Side-chain requirements of a minibinder against a bacterial thioesterase

The target is the bacterial multifunctional acyl-CoA thioesterase I, protease I and lysophospholipase L1.

Target sequence: MSRWMCRFLCHAGLILTLYQAFPASAASLRLLALGDSLTAGYGLGKDQGLAAKLEAALKSKGREVRVVNAGVSGDTTAGGLARLDWSLAEPPDAVLVALGANDMLRGLPPQESERNLDAILARLQERKLPVLLIGMKASVNLGLDYAGQFDAIYPRLAKKYGVPLYPFFLEGVALKPGLNQEDGLHPNEKGVDEIVRRLLPDVLRLLDRTKGQKR

Starting binder sequence: MKKKKLTAEQRIQALELLAFWFNKKSKDPKVRREAKKAIKEFYKKHPGFKEYTEEELIEAVRF

Backbone model:
């Protein structure tokens, strides 16, 4: 290759770097998604999970946002709390909190789960981070007293901390064979699309509350 | 070696059974009594579930 092509590539690289540096300062936000396997994208390809599809949907709405996937399969509220500071080491601009399903499935006392979620929300409030709390509703499927006690945690904490609540993470997707993987429980790619479609308005409102914040 | 994987339908049934087991521990005697009855009726309909421990069912349906 001639030295003319090397000069051209160097100049193009310089221009690209300058443009990327300017837009990232005020328009590029970090949205931390703290959760379990539903957040992690269990059984899905990298671009098929919640974080990637939510980021793409936000971009299609003109929002320059990186969705940081902090999902860990199997995590309870205790697990999420234990790793919270680690998850915040690169400071986000806003946080989605979607934990508690594994607590309920393990029969943990609702008071214990609420205590852990309370501690998570308190820590995020100390850091002045806008939060969207994403709830679970096992009672939608079963209508049992135990599940009802867990369902009540989410509106109670949302009120206590003055944060918005998306009431049911799997709304419109739970138990629908065409929207779930072979296990009948984890969303497939179409199921994630439906979750993102339903969740997006609440995330847009959350980001409007974080607009203009600097990291 | 693990038991056979539950089907999608069986995982939904496992969620139901787990909820009954947890209600069996309720502070309300009426809720405990109803849960015990529901467990008996569940096992009549789904006798194969007697082979599974609580932890095995949790693992099959965890997120």
């Amino acid at each position: 290759m001639s030295r003319w092509m090397c000069r051209f590539l160097c100049h193009a690289g310089l221009i690209l770097t300058l443009y990327q540096a300017f837009p990232a300062s005020a328009a590029s936000l970090r949205l931390l998604a703290l959760g379990d396997s539903l957040t992690a994208g269990y059984g899905l390809g990298k671009d098929q999970g919640l974080a990637a599809k939510l980021e793409a949907a936000l971009k299609s709405k003109g929002r320059e946002v990186r969705v940081v996937n902090a999902g860990v399969s199997g995590d309870t509220t205790a697990g999420g709390l234990a790793r919270l500071d680690w998850s915040l080491a690169e400071p986000p601009d806003a946080v989605l909190v979607a934990l508690g399903a594994n607590d309920m499935l393990r029969g943990l006392p609702p008071q214990e789960s609420e205590r852990n979620l309370d501690a998570i929300l308190a820590r995020l409030q100390e850091r002045k981070l806008p939060v969207l709390l994403i709830g679970m509703k096992a009672s939608v499927n079963l209508g049992l007293d135990y599940a009802g006690q867990f369902d009540a945690i989410y509106p109670r904490l949302a009120k206590k901390y003055g944060v918005p609540l998306y009431p049911f993470f799997l709304e419109g997707v739970a138990l629908k064979p065409g929207l779930n993987q072979e296990d009948g429980l984890h969303p497939n790619e179409k199921g994630v699309d439906e979750i993102v479609r339903r969740l997006l308005p609440d995330v847009l409102r959350l980001l409007d509350r974080t607009k203009g914040q600097k990291r | 070696m693990k038991k056979k994987k539950l089907t999608a339908e069986q995982r939904i049934q496992a969620l139901e059974l787990l909820a009954f087991w947890f209600n069996k521990k309720s502070k309300d005697p009426k809720v405990r009594r109803e849960a015990k009855k529901a467990i008996k009726e569940f096992y009549k309909k789904h006798p194969g579930f007697k082979e599974y421990t609580e932890e095995e069912l949790i693992e099959a349906v965890r997120f």

Every structure and binding outcome here comes from prediction, and none from experiment.

The first round gives the binder leucine in place of Ala8, asparagine in place of Arg11 and tyrosine in place of Phe20, and predicted binding is reduced. Arg11 lies against target Asp183 and Leu185, whereas Asn11 keeps the leucine contact and hydrogen-bonds to the Asp183 backbone. Leu8 gains a backbone hydrogen bond to target Glu182 and rests on Gly184, while position 20 stays clear of the target. These contacts do not explain the decline, and the starting design remains the current lead.

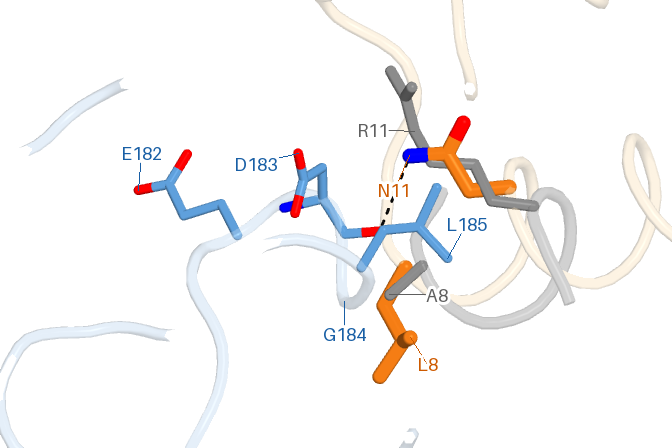
Leucine in place of Ala8 and asparagine in place of Arg11 near target Glu182 to Leu185, with old side chains gray, new ones orange and target residues blue. Dashes in these pictures mark polar contacts in a single prediction; the discussion ignores those that don't recur across predictions.

With lysine in place of Asn23 and arginine in place of Glu55, the binder scores far below the current lead and has no reliable pose. Asn23 only grazes the target, but Glu55, in the fourth helix, forms a salt bridge with target Arg106. Reversing that charge plausibly turns attraction into repulsion, although Lys23 may contribute.

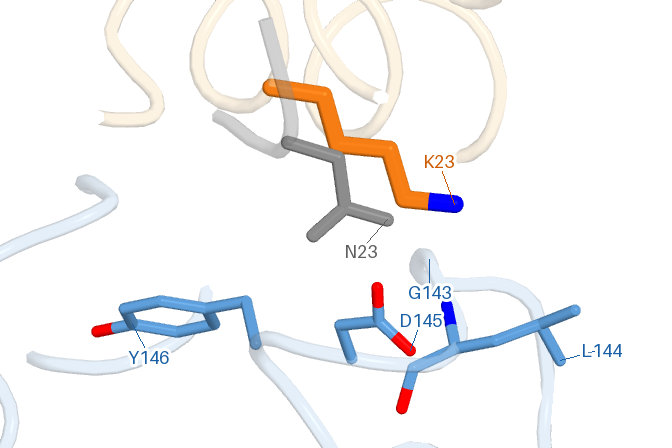
Lysine in place of Asn23, beside target Leu144, Asp145 and Tyr146.

Round three introduces threonine in place of Ala19, glutamine in place of Ile58 and tyrosine in place of Phe63. Predicted binding is greatly reduced, and the binder cannot be placed with confidence. Ala19 and Ile58 offer nonpolar surfaces to target Leu142 and Arg106 respectively, and the terminal Phe63 nestles among target Leu38, Ala101, Leu105, Leu185 and His186. Each mutation adds a polar group, which may be costly to bury.

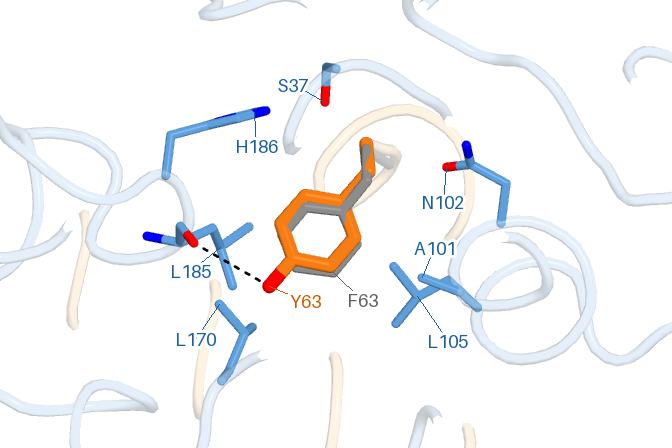
Tyrosine in place of Phe63, among target Ala101, Leu105, Leu185 and His186.

Asparagine in place of Ala8, phenylalanine in place of Arg11 and isoleucine in place of Leu15 give a binder predicted to bind much more weakly. All lie along the first helix, where Arg11 has the firmest contact. A rigid ring may suit the surroundings of target Asp183 poorly, but without a dependable model the cause is uncertain.

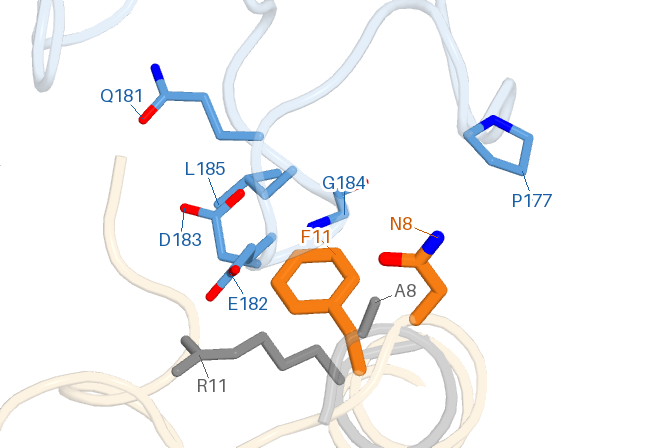
Asparagine in place of Ala8 and phenylalanine in place of Arg11, near target Glu182 to Leu185.

The fifth round, with serine in place of Glu16 and phenylalanine in place of Val61, scores far below the current lead and yields no trustworthy complex. Glu16 just brushes target Leu142, while Val61 fits against target Leu105 and Leu185. Phenylalanine is also hydrophobic, so if this position is responsible, bulk is the likelier problem.

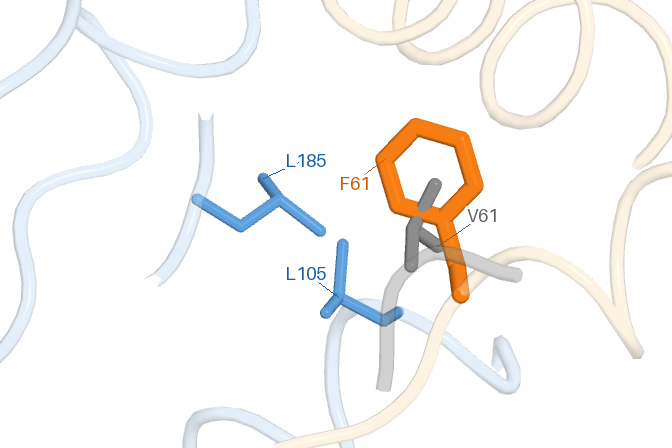
Phenylalanine in place of Val61, beside target Leu105 and Leu185.

Next come lysine in place of Leu18, tyrosine in place of Phe20 and isoleucine in place of Phe63. The binder is predicted to bind far worse, with its position unresolved. Lys18 brings charge to a site that skims target Leu105, and the smaller, branched Ile63 may not fill the space occupied by the flat ring.

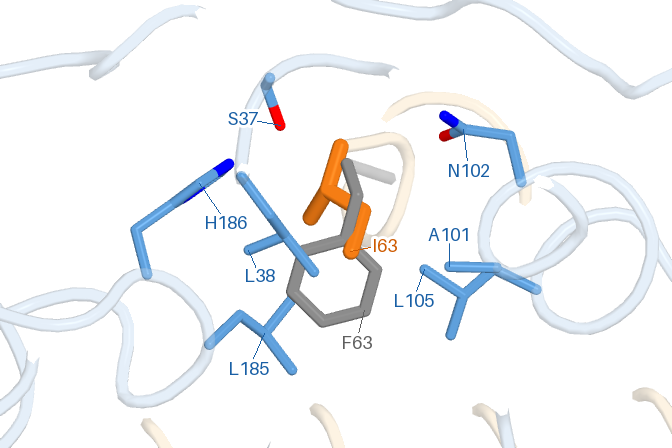
Isoleucine in place of Phe63, among target Leu38, Leu105, Leu185 and His186.

With tyrosine in place of Ala8 and alanine in place of Phe20, predicted binding is sharply reduced and no convincing pose emerges. Ala8 makes only glancing contact with the target loop from Glu182 to Gly184, and Phe20 has no lasting contact, so the interface offers little explanation. Crowding at the loop or a disturbed binder fold is possible.

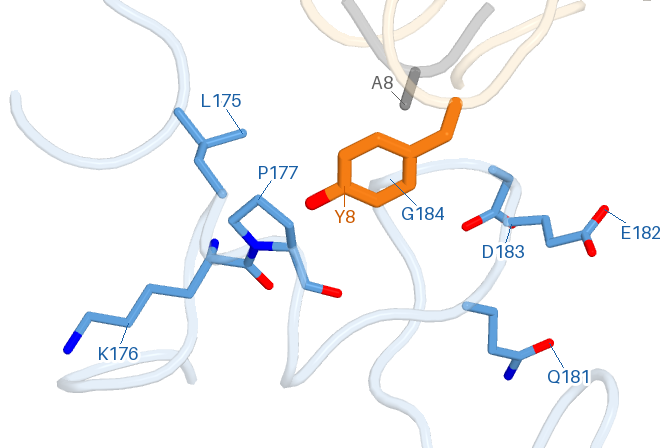
Tyrosine in place of Ala8, near target Pro177 and Glu182 to Gly184.

Round eight places asparagine in place of Ala19 and lysine in place of Arg62, and the binder is predicted to bind worse. Asn19 exchanges nonpolar contact with target Leu142 for a hydrogen bond to its backbone. Arg62 only skirts the target, whereas Lys62 brings its positive charge close to target Arg106, a repulsion that may outweigh the new bond.

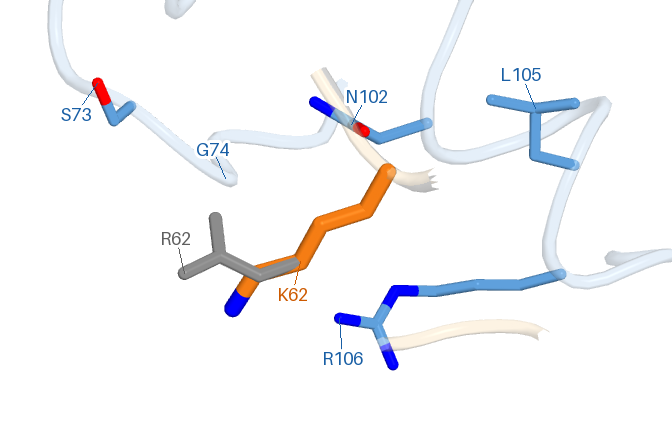
Lysine in place of Arg62, near target Gly74, Asn102 and Arg106.

Isoleucine in place of Leu15, leucine in place of Phe22 and isoleucine in place of Phe63 together score far below the current lead, leaving no credible pose. Leu15 is peripheral, but Phe22 spreads across target Leu105, Arg106, Gly107 and Tyr146. Losing both interface rings while staying hydrophobic suggests that shape matters as well as nonpolar character.

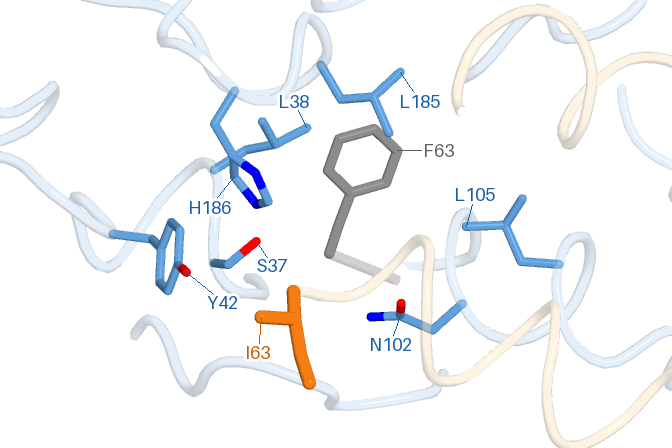
Isoleucine in place of Phe63, laid onto the earlier design's pose among target Leu38, Leu105, Leu185 and His186.

In round ten, with arginine in place of Glu54 and glutamate in place of Arg62, predicted binding is improved. Glu54 has no persistent target contact, whereas Arg54 hydrogen-bonds to the backbone of target Arg106. Glu62 settles against target Gly74 and forms a salt bridge with Arg106, complementing the charge that Lys62 appeared to oppose. The individual contributions cannot be separated, and both mutations pass into the current lead.

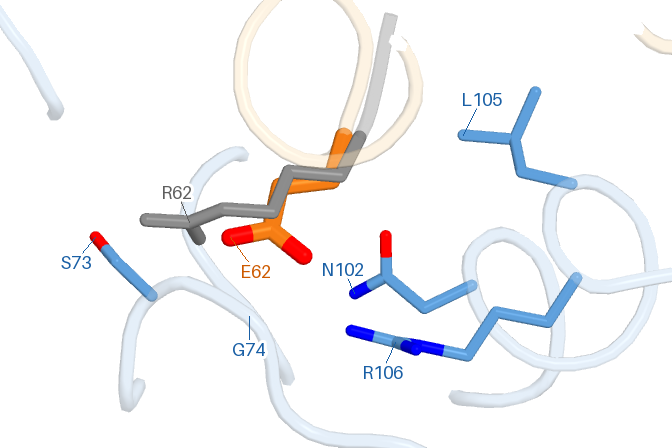
Glutamate in place of Arg62, near target Gly74, Asn102 and Arg106.

Glutamate in place of Ala8, lysine in place of Arg11 and methionine in place of Phe63 give a design predicted to bind far more weakly, without a settled pose. In the current lead Ala8 and Arg11 both touch target Asp183, which Glu8 could repel. Flexible methionine may also be a poor substitute for the terminal ring.

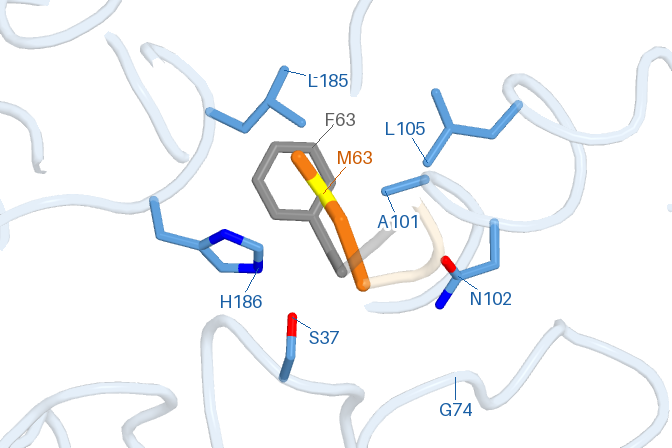
Methionine in place of Phe63, among target Ala101, Leu105, Leu185 and His186.

Round twelve tries glutamine in place of Asn23 and asparagine in place of Glu62. Predicted binding is greatly reduced, and the arrangement of the complex becomes uncertain. Asn23 hydrogen-bonds to the backbone of target Asn141 in the current lead, a geometry that a longer amide may miss. Neutral Asn62 cannot preserve the salt bridge to target Arg106.

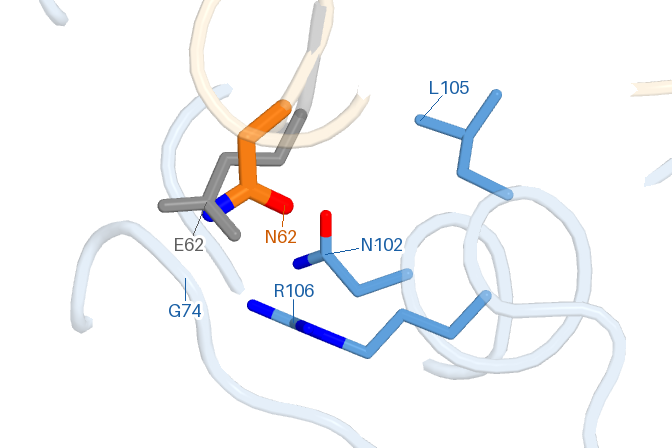
Asparagine in place of Glu62, near target Gly74, Asn102 and Arg106.

With asparagine in place of Ala19 and lysine in place of Phe63, the binder scores far lower and cannot be reliably positioned. Ala19 now rests on target Asn141. Since Asn19 allowed a defined complex in round eight, albeit in a different background, suspicion falls mainly on putting a charged lysine among the target's leucines.

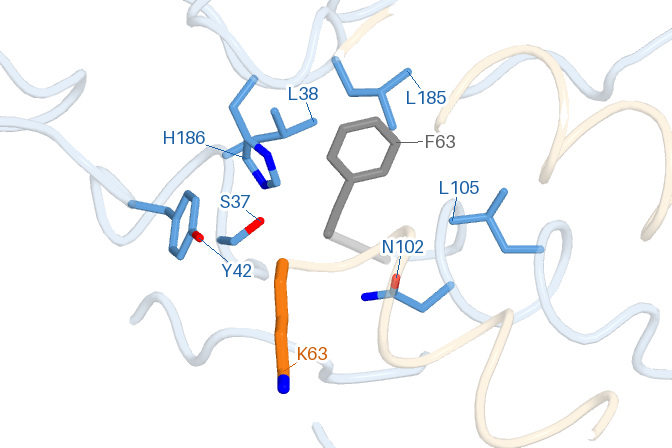
Lysine in place of Phe63, laid onto the earlier design's pose among target Leu38, Leu105, Leu185 and His186.

Glycine in place of Ile12 and methionine in place of Glu62 yield a binder predicted to bind much worse. Met62 lies against target Gly74, Asn102 and Arg106 but forms no salt bridge. Gly12 gives up the light contact of Ile12 with target Leu175 and Leu185, and may loosen the helix. Binder Ala8 also leaves target Asp183, and a gained contact between binder Val61 and target Leu105 evidently does not compensate.

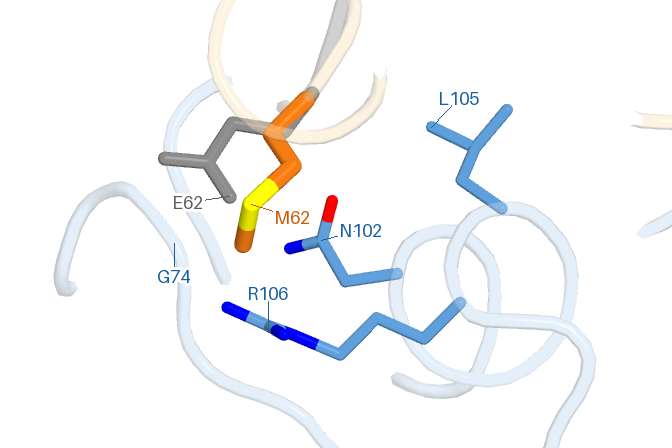
Methionine in place of Glu62, near target Gly74, Asn102 and Arg106.

Round fifteen combines phenylalanine in place of Arg54, aspartate in place of Glu62 and tyrosine in place of Phe63, and scores far below the current lead, with no dependable pose. Phe54 lacks a side-chain donor for the backbone of target Arg106. Asp62 keeps the negative charge but has less reach, and Tyr63 again brings a hydroxyl into a largely nonpolar pocket. Any of these could account for the loss.

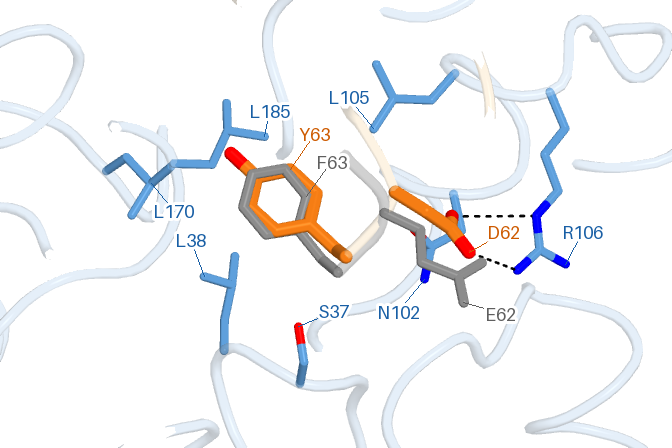
Tyrosine in place of Phe63 and aspartate in place of Glu62, near target Leu38, Leu105, Arg106 and Leu185.

With serine in place of Arg11, tyrosine in place of Ile12 and tyrosine in place of His46, the binder is predicted to bind more tightly. Where Ile12 only grazes the surface, Tyr12 lies across target Leu175, Gly184 and Leu185 and hydrogen-bonds to the Gly184 backbone. Ser11 keeps the contact with target Leu185 and bonds to the Asp183 backbone, while position 46 remains away from the target. Elsewhere, binder Ala8 trades its Asp183 contact for a backbone bond to target Glu182, and binder Ile58 and Val61 meet target Leu105 as Phe63 leaves it. Because Asn11 made the same contacts as Ser11 in a lower-scoring design, Tyr12 is a plausible source of the gain, though it is never tested alone. All three mutations join the current lead.

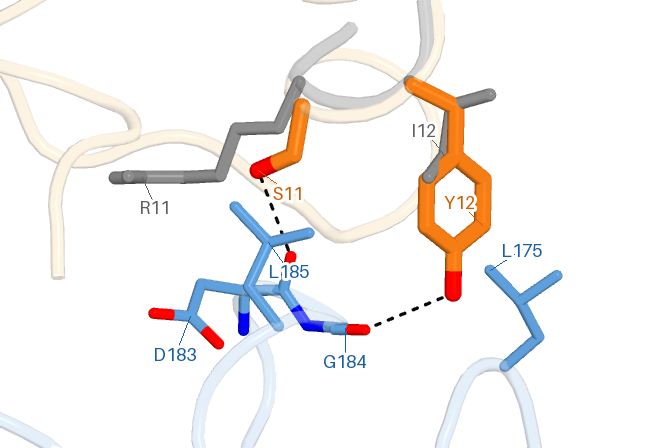
Tyrosine in place of Ile12 and serine in place of Arg11, beside target Leu175, Asp183, Gly184 and Leu185.

Round seventeen introduces methionine in place of Trp21 and alanine in place of Arg32, and predicted binding is essentially unchanged. Neither position holds a steady contact with the target before or after, which fits the neutral result. The mutations are not carried forward.

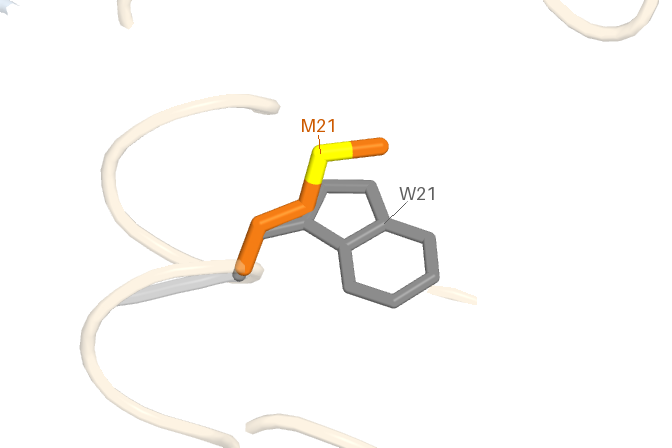
Methionine in place of Trp21, with no target residue close enough to be drawn.

The best design is that of round sixteen, carrying Ser11, Tyr12, Tyr46, Arg54 and Glu62. It scores far above the starting binder, and its interface is modelled with confidence.

Final binder sequence: MKKKKLTAEQSYQALELLAFWFNKKSKDPKVRREAKKAIKEFYKKYPGFKEYTREELIEAVEF

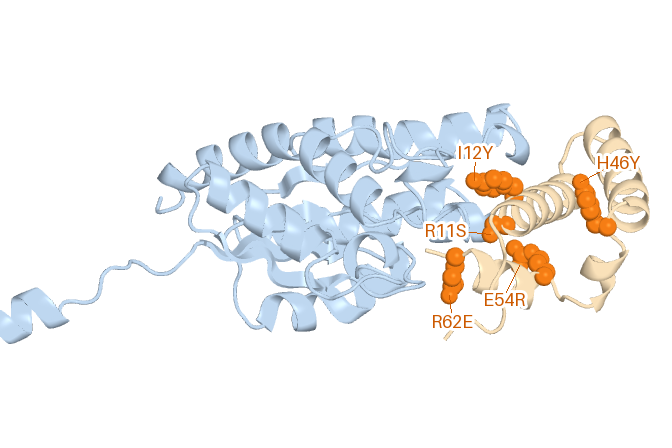
The final complex, with the target pale blue, the binder pale orange and side chains that differ from the start as orange spheres.

The predictions favor a binder that fills the target pocket of Leu38, Ala101, Leu185 and His186 with phenylalanine at position 63, whose backbone bonds to target Gly74 and Asn102. Nearby, they favor aliphatic Ile58 and Val61 against target Leu105, and they surround target Arg106 with glutamates at 55 and 62 for its charge and arginine at 54 for its backbone. On the binder's first helix, they favor small Ala8 and Ser11 with aromatic Tyr12 along the target loop from Glu182 to Leu185. Further along, binder Ala19 and Asn23 meet target Asn141, and the Phe22 ring covers target Gly107, Leu142 and Tyr146.

Since mutations always come in groups, the cautions are inferences. The predictions disfavor replacing Phe63, even with tyrosine or another hydrophobic residue, putting positive charge at 55 or 62, neutralizing or shortening Glu62, enlarging Ala8 or Val61, and stripping the side chain from position 12. Positions 21 and 32, away from the interface, appear more tolerant.